Substitutions in a nanobody directed at Terrelysin

The nanobody covers a surface of Terrelysin built from strands and loops, where a patch of leucine, isoleucine, methionine and aromatic side chains lies among charged and polar ones. Nothing here is measured: both the structures and the outcomes are computed predictions.

Target sequence: MSGKDSSVVIHIKNTMMGGLLEIKNAELKEGKFHEDGNKDVEISAADISKKIATPHTAIDICASASSAGKGLEGSIELYDSGTKICKFTWKDPASGDNDFRVSDFQLGGPYLAIPQGWNRSGSLGRVTVDVMKRE

Starting nanobody: QVQLVESGGGLVQAGGSLRLSCTASGYDASKLNFAWYRQAPGKERELVAAIKQNGSPMYADSVKGRFTISRDNTKNTVSLQMDSLKPEDTAVYYCNAFLQDVVRGRITTFWGQGTQVTVSS

Computed backbone of the complex, before any changes:
């Protein structure tokens, strides 16, 4: 019987005119970060935490369970040029439902960053976040 | 349960205008945030414009200056006025509404069925 392969691709699009999207404080409780399309090429949490997107570009963050039958759980923080936008936290457990949460978001602030497309069962899949800023 | 119904799509020549409308029901629309997304064939769905509960509008750079999002809470509607249309604007346009529970970190979203916009050259 094939095991579940827990995985996520977080695709964060910078639709701001002048802002610089930055990833900070990337963490994994379970699993590994890796290159898009290549689970064998691991990327450290420190290198994920250095990723940026200039306007009209995107950041891809790929994470997978270390092996079949294991879970995936992690978090990243999203910044605009030093200003925190929010924190994303995800779970793709070996069994049970997936989860994707947004914390530290300022409801009355100038940003929109809503994750779309993640799956409650199976692989978390591809999560897309379009980042807008009111100017 | 929130239901969203779009209207106003159609075929238009480049340089023309269309006005999309989305009617929300099953919830107090004044408490919702709204957005318009679009998806062209072979492309990812992309955020075009949003209008927060307090009426603050936001736009993708590709449509800024040409599209205007607005809301009318007395009619439970959100609208997208699209001017100076280009063939690149051809897509299915989806109304989206969302509630953000910042305490629990939960986001609840609702989608309409979509309305086709076709801009001929």
């Amino acid at each position: 019987m094939s095991g579940k392969d827990s995985s996520v691709v977080i695709h964060i699009k910078n639709t701001m005119m002048g802002g610089l999207l930055e990833i900070k404080n990337a963490e994994l409780k379970e699993g590994k970060f890796h290159e898009d399309g290549n689970k064998d090429v691991e990327i450290s949490a420190a290198d994920i935490s250095k990723k940026i997107a200039t306007p009209h570009t995107a950041i891809d963050i790929c994470a997978s369970a270390s092996s079949a039958g294991k879970g995936l759980e992690g978090s990243i923080e999203l910044y605009d040029s030093g200003t925190k936008i929010c924190k994303f936290t995800w779970k793709d457990p070996a069994s049970g439902d997936n989860d994707f949460r947004v914390s530290d978001f300022q409801l009355g602030g100038p940003y929109l960053a809503i994750p779309q497309g993640w799956n409650r069962s199976g692989s978390l899949g591809r999560v897309t976040v379009d980042v807008m800023k009111r100017e | 349960q929130v239901q969203l119904v779009e209207s106003g799509g159609g075929l238009v020549q480049a340089g023309g205008s269309l006005r999309l409308s989305c009617t929300a029901s099953g919830y107090d629309a004044s408490k919702l945030n709204f957005a318009w997304y679009r998806q062209a064939p072979g492309k990812e769905r992309e955020l075009v414009a949003a209008i927060k509960q307090n009426g603050s509008p936001m736009y993708a750079d590709s449509v800024k200056g040409r599209f205007t999002i607005s809301r009318d809470n007395t009619k439970n509607t959100v609208s997208l006025q699209m001017d100076s249309l280009k063939p690149e604007d051809t897509a299915v346009y989806y109304c989206n509404a969302f509630l953000q529970d910042v305490v629990r970190g939960r986001i609840t979203t609702f989608w309409g069925q979509g309305t086709q916009v076709t801009v001929s050259s």

Residues are numbered sequentially along each chain, not by an antibody scheme. Every substitution is in the binder, and each step modifies the template, meaning the best design so far.

Step 1. Can Y59->F + F98->R + Q100->P + I107->D be regarded as beneficial for engaging the target? Result: No, it is predicted to be highly detrimental. In the template's CDR3, F98 rests on target L112 and I114, and I107 on target V102, I114 and P115. The variant cannot be placed reliably, perhaps because charges suit this nonpolar patch poorly.

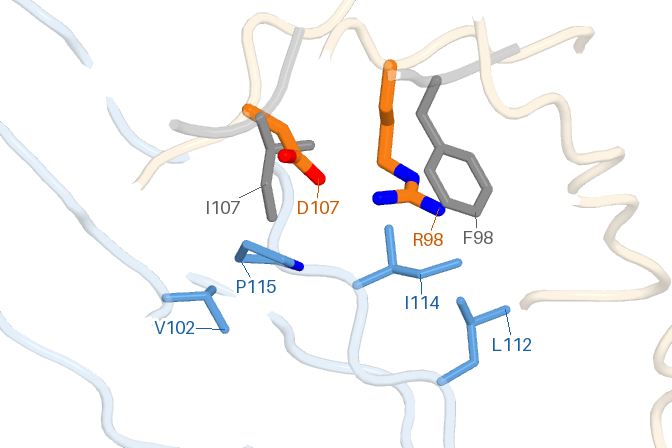
F98->R and I107->D, with old side chains gray, new ones orange, and target V102, L112, I114 and P115 blue. In every panel, a dashed line is a polar contact in that particular model; the text goes by what most predictions agree on, which may be fewer bonds.

Step 2. Does R106->K + I107->L represent an improvement in binding? Result: No, a predicted regression. Binder R106 forms a salt bridge with target D99 and lies against target R101, whereas lysine only grazes the latter. At binder position 107, leucine keeps target P115 but loses V102 and I114, suggesting that shape matters as well as hydrophobicity.

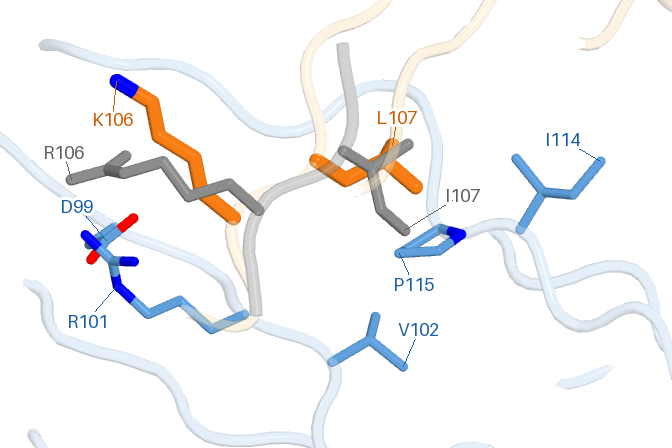
R106->K and I107->L beside target D99, R101, V102, I114 and P115.

Step 3. Would the M58->V + Q100->F + V102->I + I107->W variant outcompete the template? Result: No, it is expected to lose badly. Binder M58, in CDR2, spans target Y111, L112 and M132 through R134. Valine may be too short there, or tryptophan too bulky at 107, but the variant has no dependable modelled placement to show the cause.

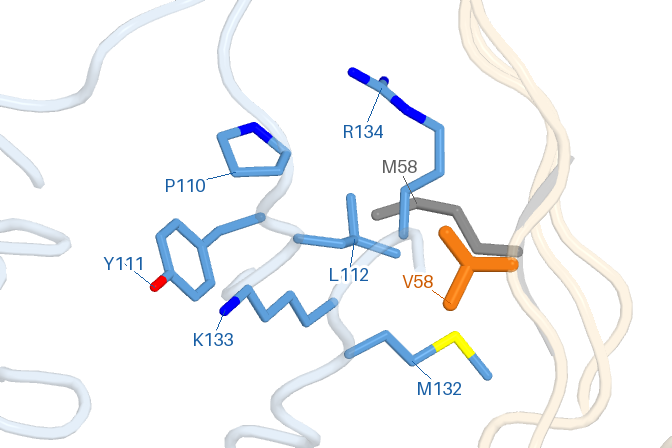
M58->V, overlaid on the template's pose, with target P110 through L112 and M132 through R134.

Step 4. Does binding rise after F98->L + R104->N? Result: No, predicted binding falls sharply. Binder L98 retains target I114 but lets go of L112, and N104 lacks the backbone hydrogen bond that arginine makes with target R101. Framework hydrogen bonds to target Q116 and D130 also vanish, although binder K52 gains one to the backbone of target L107.

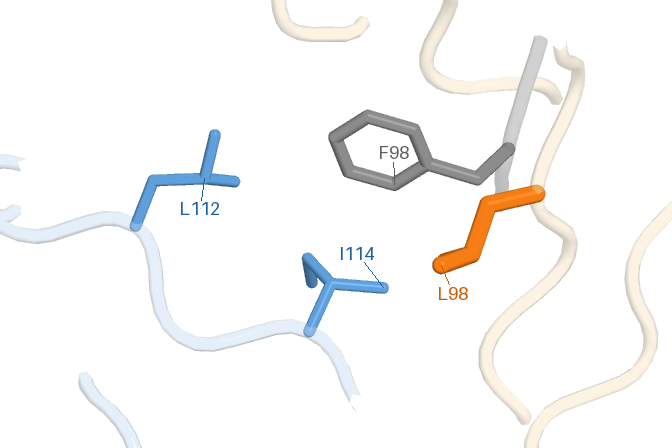
F98->L next to target L112 and I114.

Step 5. Can M58->I + Y59->P be considered beneficial? Result: No, it is computed to be very detrimental. Binder I58 holds only target L112 and M132 out of methionine's broad footprint. Position 59 still just brushes target M132, but proline may distort the binder's backbone. Binder L47 also loses its backbone hydrogen bond to target D130.

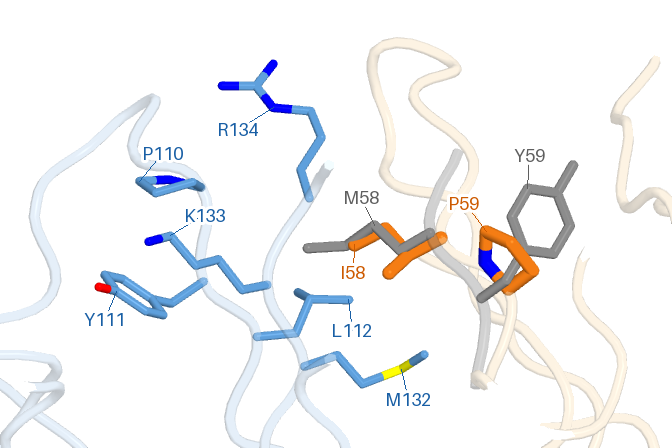
M58->I and Y59->P with target P110 through L112 and M132 through R134.

Step 6. Is the S56->P + F98->S variant an improvement? Result: No, a modelled regression. Binder P56 gains packing against target R134, but S98 no longer reaches target L112, and M58 slips from target Y111 and R134. Removing the ring at 98 plausibly leaves the nonpolar patch less well covered.

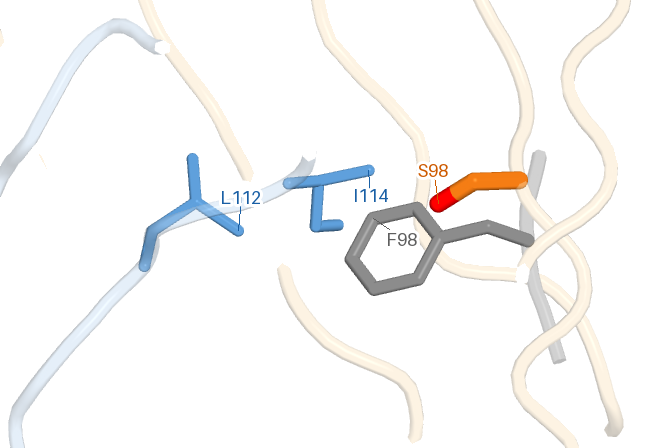
F98->S near target L112 and I114.

Step 7. Would N96->W + F98->L + G105->R + T109->Y outcompete the template? Result: No, it is predicted to lose by a wide margin. Binder N96 and T109 skim target Q116, while G105 pairs backbone to backbone with target V102. Larger residues might crowd these sites, though no trustworthy arrangement of the complex emerges to check this.

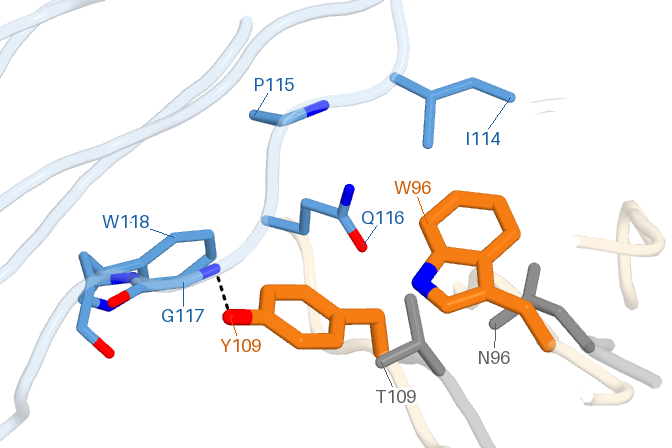
N96->W and T109->Y alongside target I114 through W118.

Step 8. Does binding rise after M58->F + R106->I? Result: Yes, it is predicted to rise, and this variant becomes the template. Binder F58 keeps all of methionine's partners and adds target P110, as suits a broad, flat ring. Binder I106 gives up the salt bridge to target D99 but still leans on target R101, without placing a like charge beside it. Either substitution could supply the gain.

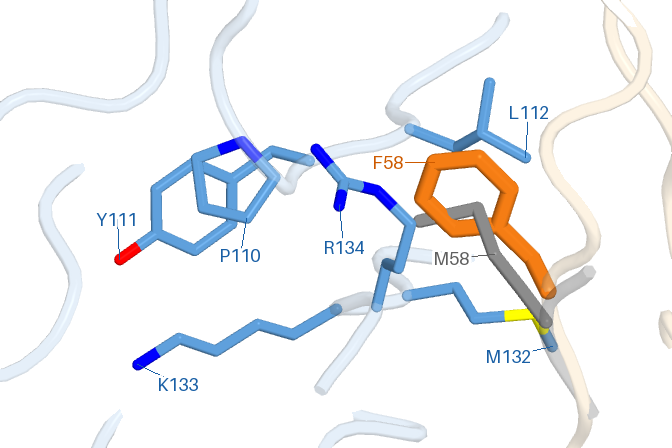
M58->F among target P110 through L112 and M132 through R134.

Step 9. Can F58->Y + F98->W + R104->T + I107->E be regarded as beneficial? Result: No, the predicted effect is strongly detrimental. Both new rings keep their predecessors' partners. Binder E107, however, abandons target V102, I114 and P115, and positions 104 and 106 lose their hold on target R101. A carboxylate facing nonpolar residues is a likely contributor.

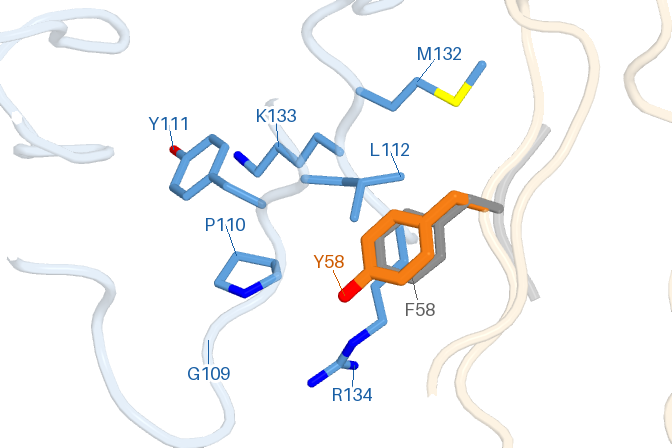
F58->Y with target G109 through L112 and M132 through R134.

Step 10. Does F58->H + Y59->L improve binding? Result: No, a large computed regression. Binder H58 hydrogen-bonds to the backbone of target P110 but stops packing against target P110, Y111 and L112, while L59 remains marginal. Binder S56 gains a hydrogen bond to target R134. The new polar contacts seem a poor exchange for the lost packing.

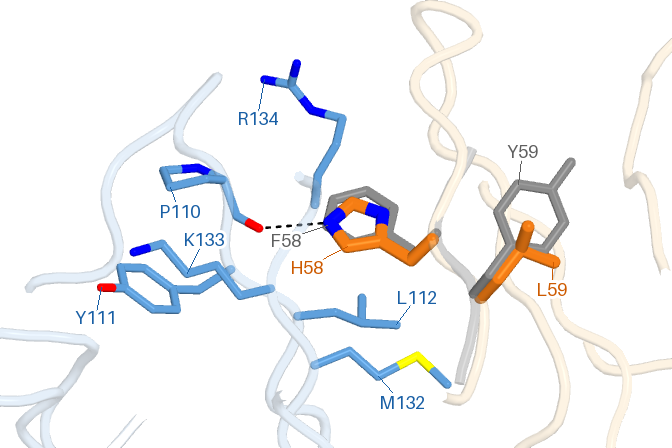
F58->H and Y59->L near target P110 through L112 and M132 through R134.

Step 11. Would the K52->L + S56->I variant outcompete the template? Result: Yes, it is expected to, and both substitutions carry forward. Binder position 52 moves from target L112 to L107, and I56 settles against target R134, which serine hardly reaches. Binder F98 and Q100 also gain contacts with target L107, so fuller coverage of that loop may explain the advantage.

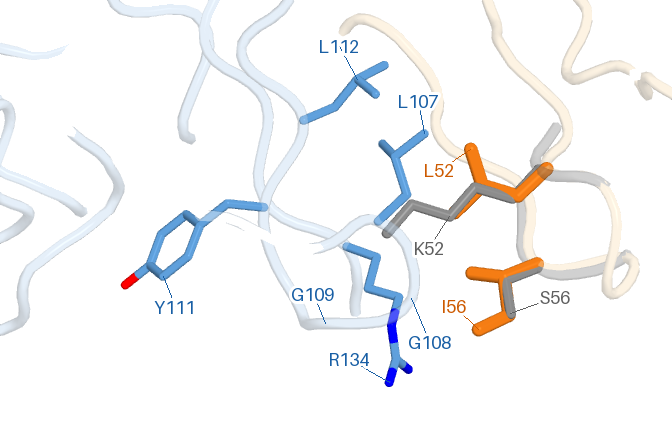
K52->L and S56->I with target L107, G108, L112 and R134.

Step 12. Does binding rise after F58->M + Q100->F? Result: No, predicted binding stays about flat, and the template stands. Binder F100 trades hydrogen bonds to the backbone of target F105 and L107 for wider packing across target V102, F105 and L107. Binder M58 drops target P110. Gains and losses may cancel.

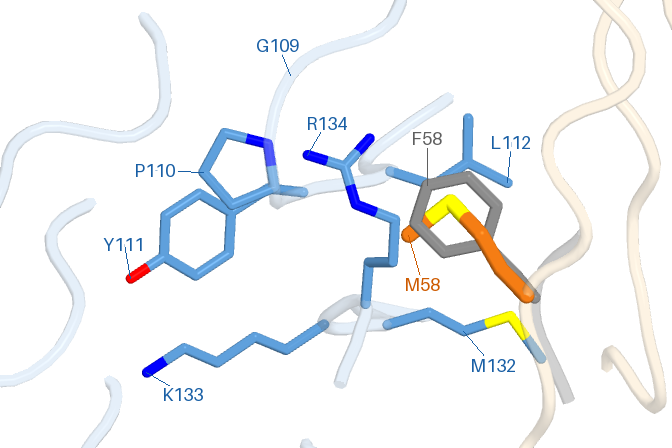
F58->M beside target G109 through L112 and M132 through R134.

Step 13. Can P57->T + Q100->Y + I107->V + T109->N be counted as beneficial? Result: Yes, it is predicted to be, and the variant becomes the template. Binder Y100 replaces glutamine's hydrogen bonds with one to the backbone of target V102, and covers target V102, F105 and L107. Binder V107 keeps target I114 and swaps V102 for P115, while N109 shifts a hydrogen bond from target Q116 to the P115 backbone. Binder T57 stays peripheral. Tyrosine's dual role may help, but it is not tested alone.

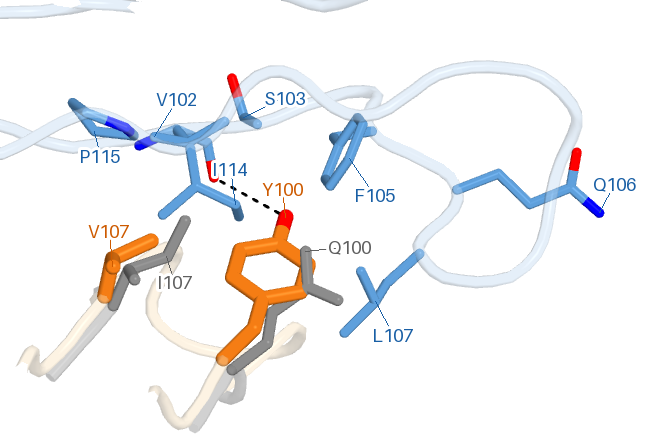
Q100->Y and I107->V with target V102, F105, L107, I114 and P115.

Step 14. Does Y100->I + R104->Y represent an improvement? Result: No, a steep regression in modelled binding. Binder I100 still touches target F105 and L107 but loses both the packing and the hydrogen bond at target V102. Binder Y104 forfeits the backbone hydrogen bond to target R101. Together these losses probably loosen CDR3, despite some new contacts elsewhere.

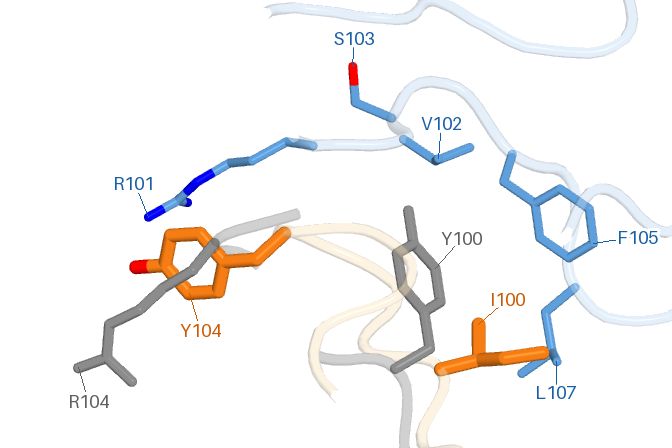
Y100->I and R104->Y near target R101, V102, F105 and L107.

Step 15. Would F58->K + G105->S outcompete the template? Result: No, it is expected to lose. Binder S105 preserves the backbone pairing with target V102 and adds packing around it. Binder K58 hydrogen-bonds to the backbone of target G109 but leaves target P110 and M132 through R134, making it the likelier cause.

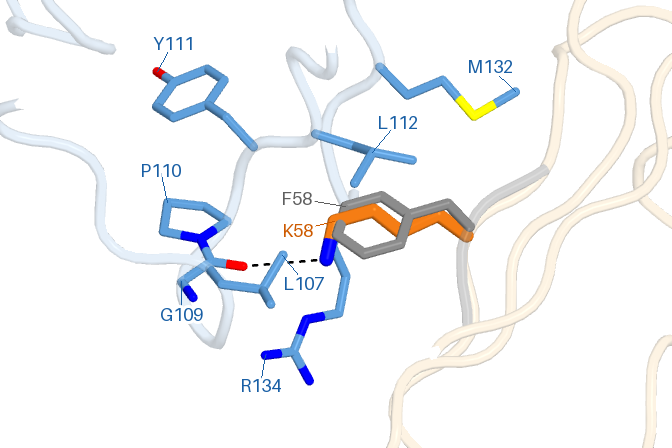
F58->K with target G109 through L112, M132 and R134.

Step 16. Does binding rise after I56->V + I106->V? Result: No, computed binding stays roughly level, so the template is unchanged. Binder V56 loses target G108 but keeps R134, and V106 still meets target R101. The extra carbon of each isoleucine appears to matter little.

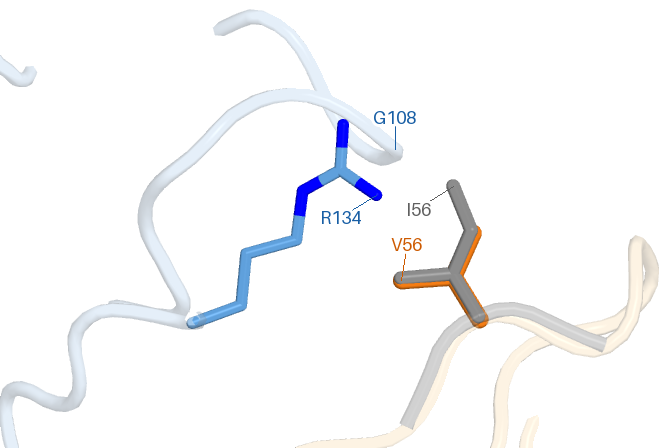
I56->V beside target G108 and R134.

Step 17. Can L52->I + F58->Y + Y59->R + R104->H be regarded as beneficial? Result: No, it is predicted to be inconsequential and is not kept. Binder I52 adds target G108, Y58 exchanges packing against target P110 for hydrogen bonds to the G108 and G109 backbone, and R59 forms a salt bridge with target E135. Binder H104 retains the backbone hydrogen bond to target R101. Lost framework contacts with target K13 and H56 may offset the gains.

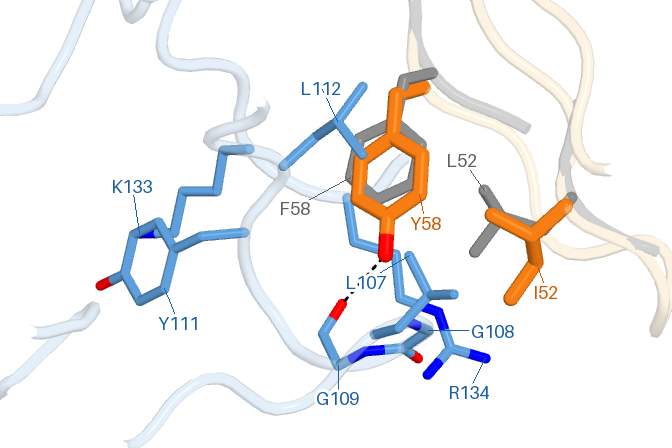
L52->I and F58->Y with target L107 through G109, Y111, L112, K133 and R134.

The best design overall comes from step 13 and is predicted to bind far better than the starting nanobody. It carries K52->L + S56->I + P57->T + M58->F + Q100->Y + R106->I + I107->V + T109->N.

Final sequence: QVQLVESGGGLVQAGGSLRLSCTASGYDASKLNFAWYRQAPGKERELVAAILQNGITFYADSVKGRFTISRDNTKNTVSLQMDSLKPEDTAVYYCNAFLYDVVRGIVTNFWGQGTQVTVSS

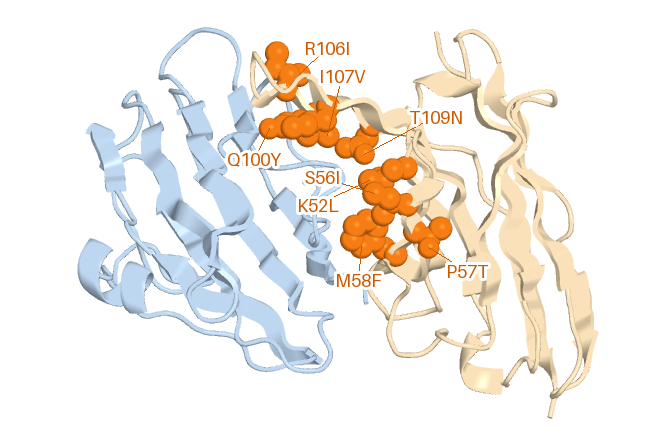
The final complex, with Terrelysin pale blue, the nanobody pale orange, and side chains that differ from the start as orange spheres.

What does Terrelysin want from a binder? Because substitutions always come in groups here, each preference is an inference. In CDR2, the predictions favor a broad, largely nonpolar residue such as phenylalanine at 58, bridging target P110 through L112 and M132 through R134, with aliphatic residues at 52 and 56. In CDR3, they favor phenylalanine at 98 and isoleucine or valine at 107 around target I114, tyrosine at 100 across target V102, F105 and L107, and a branched nonpolar residue at 106 against target R101. Backbone hydrogen bonds from binder 104 and 105, and framework contacts from E44, L47 and D61, support this core.

The predictions disfavor variants that replace binder F98, put an acidic residue at 107, or narrow the footprint at 58, even when a new hydrogen bond comes in return.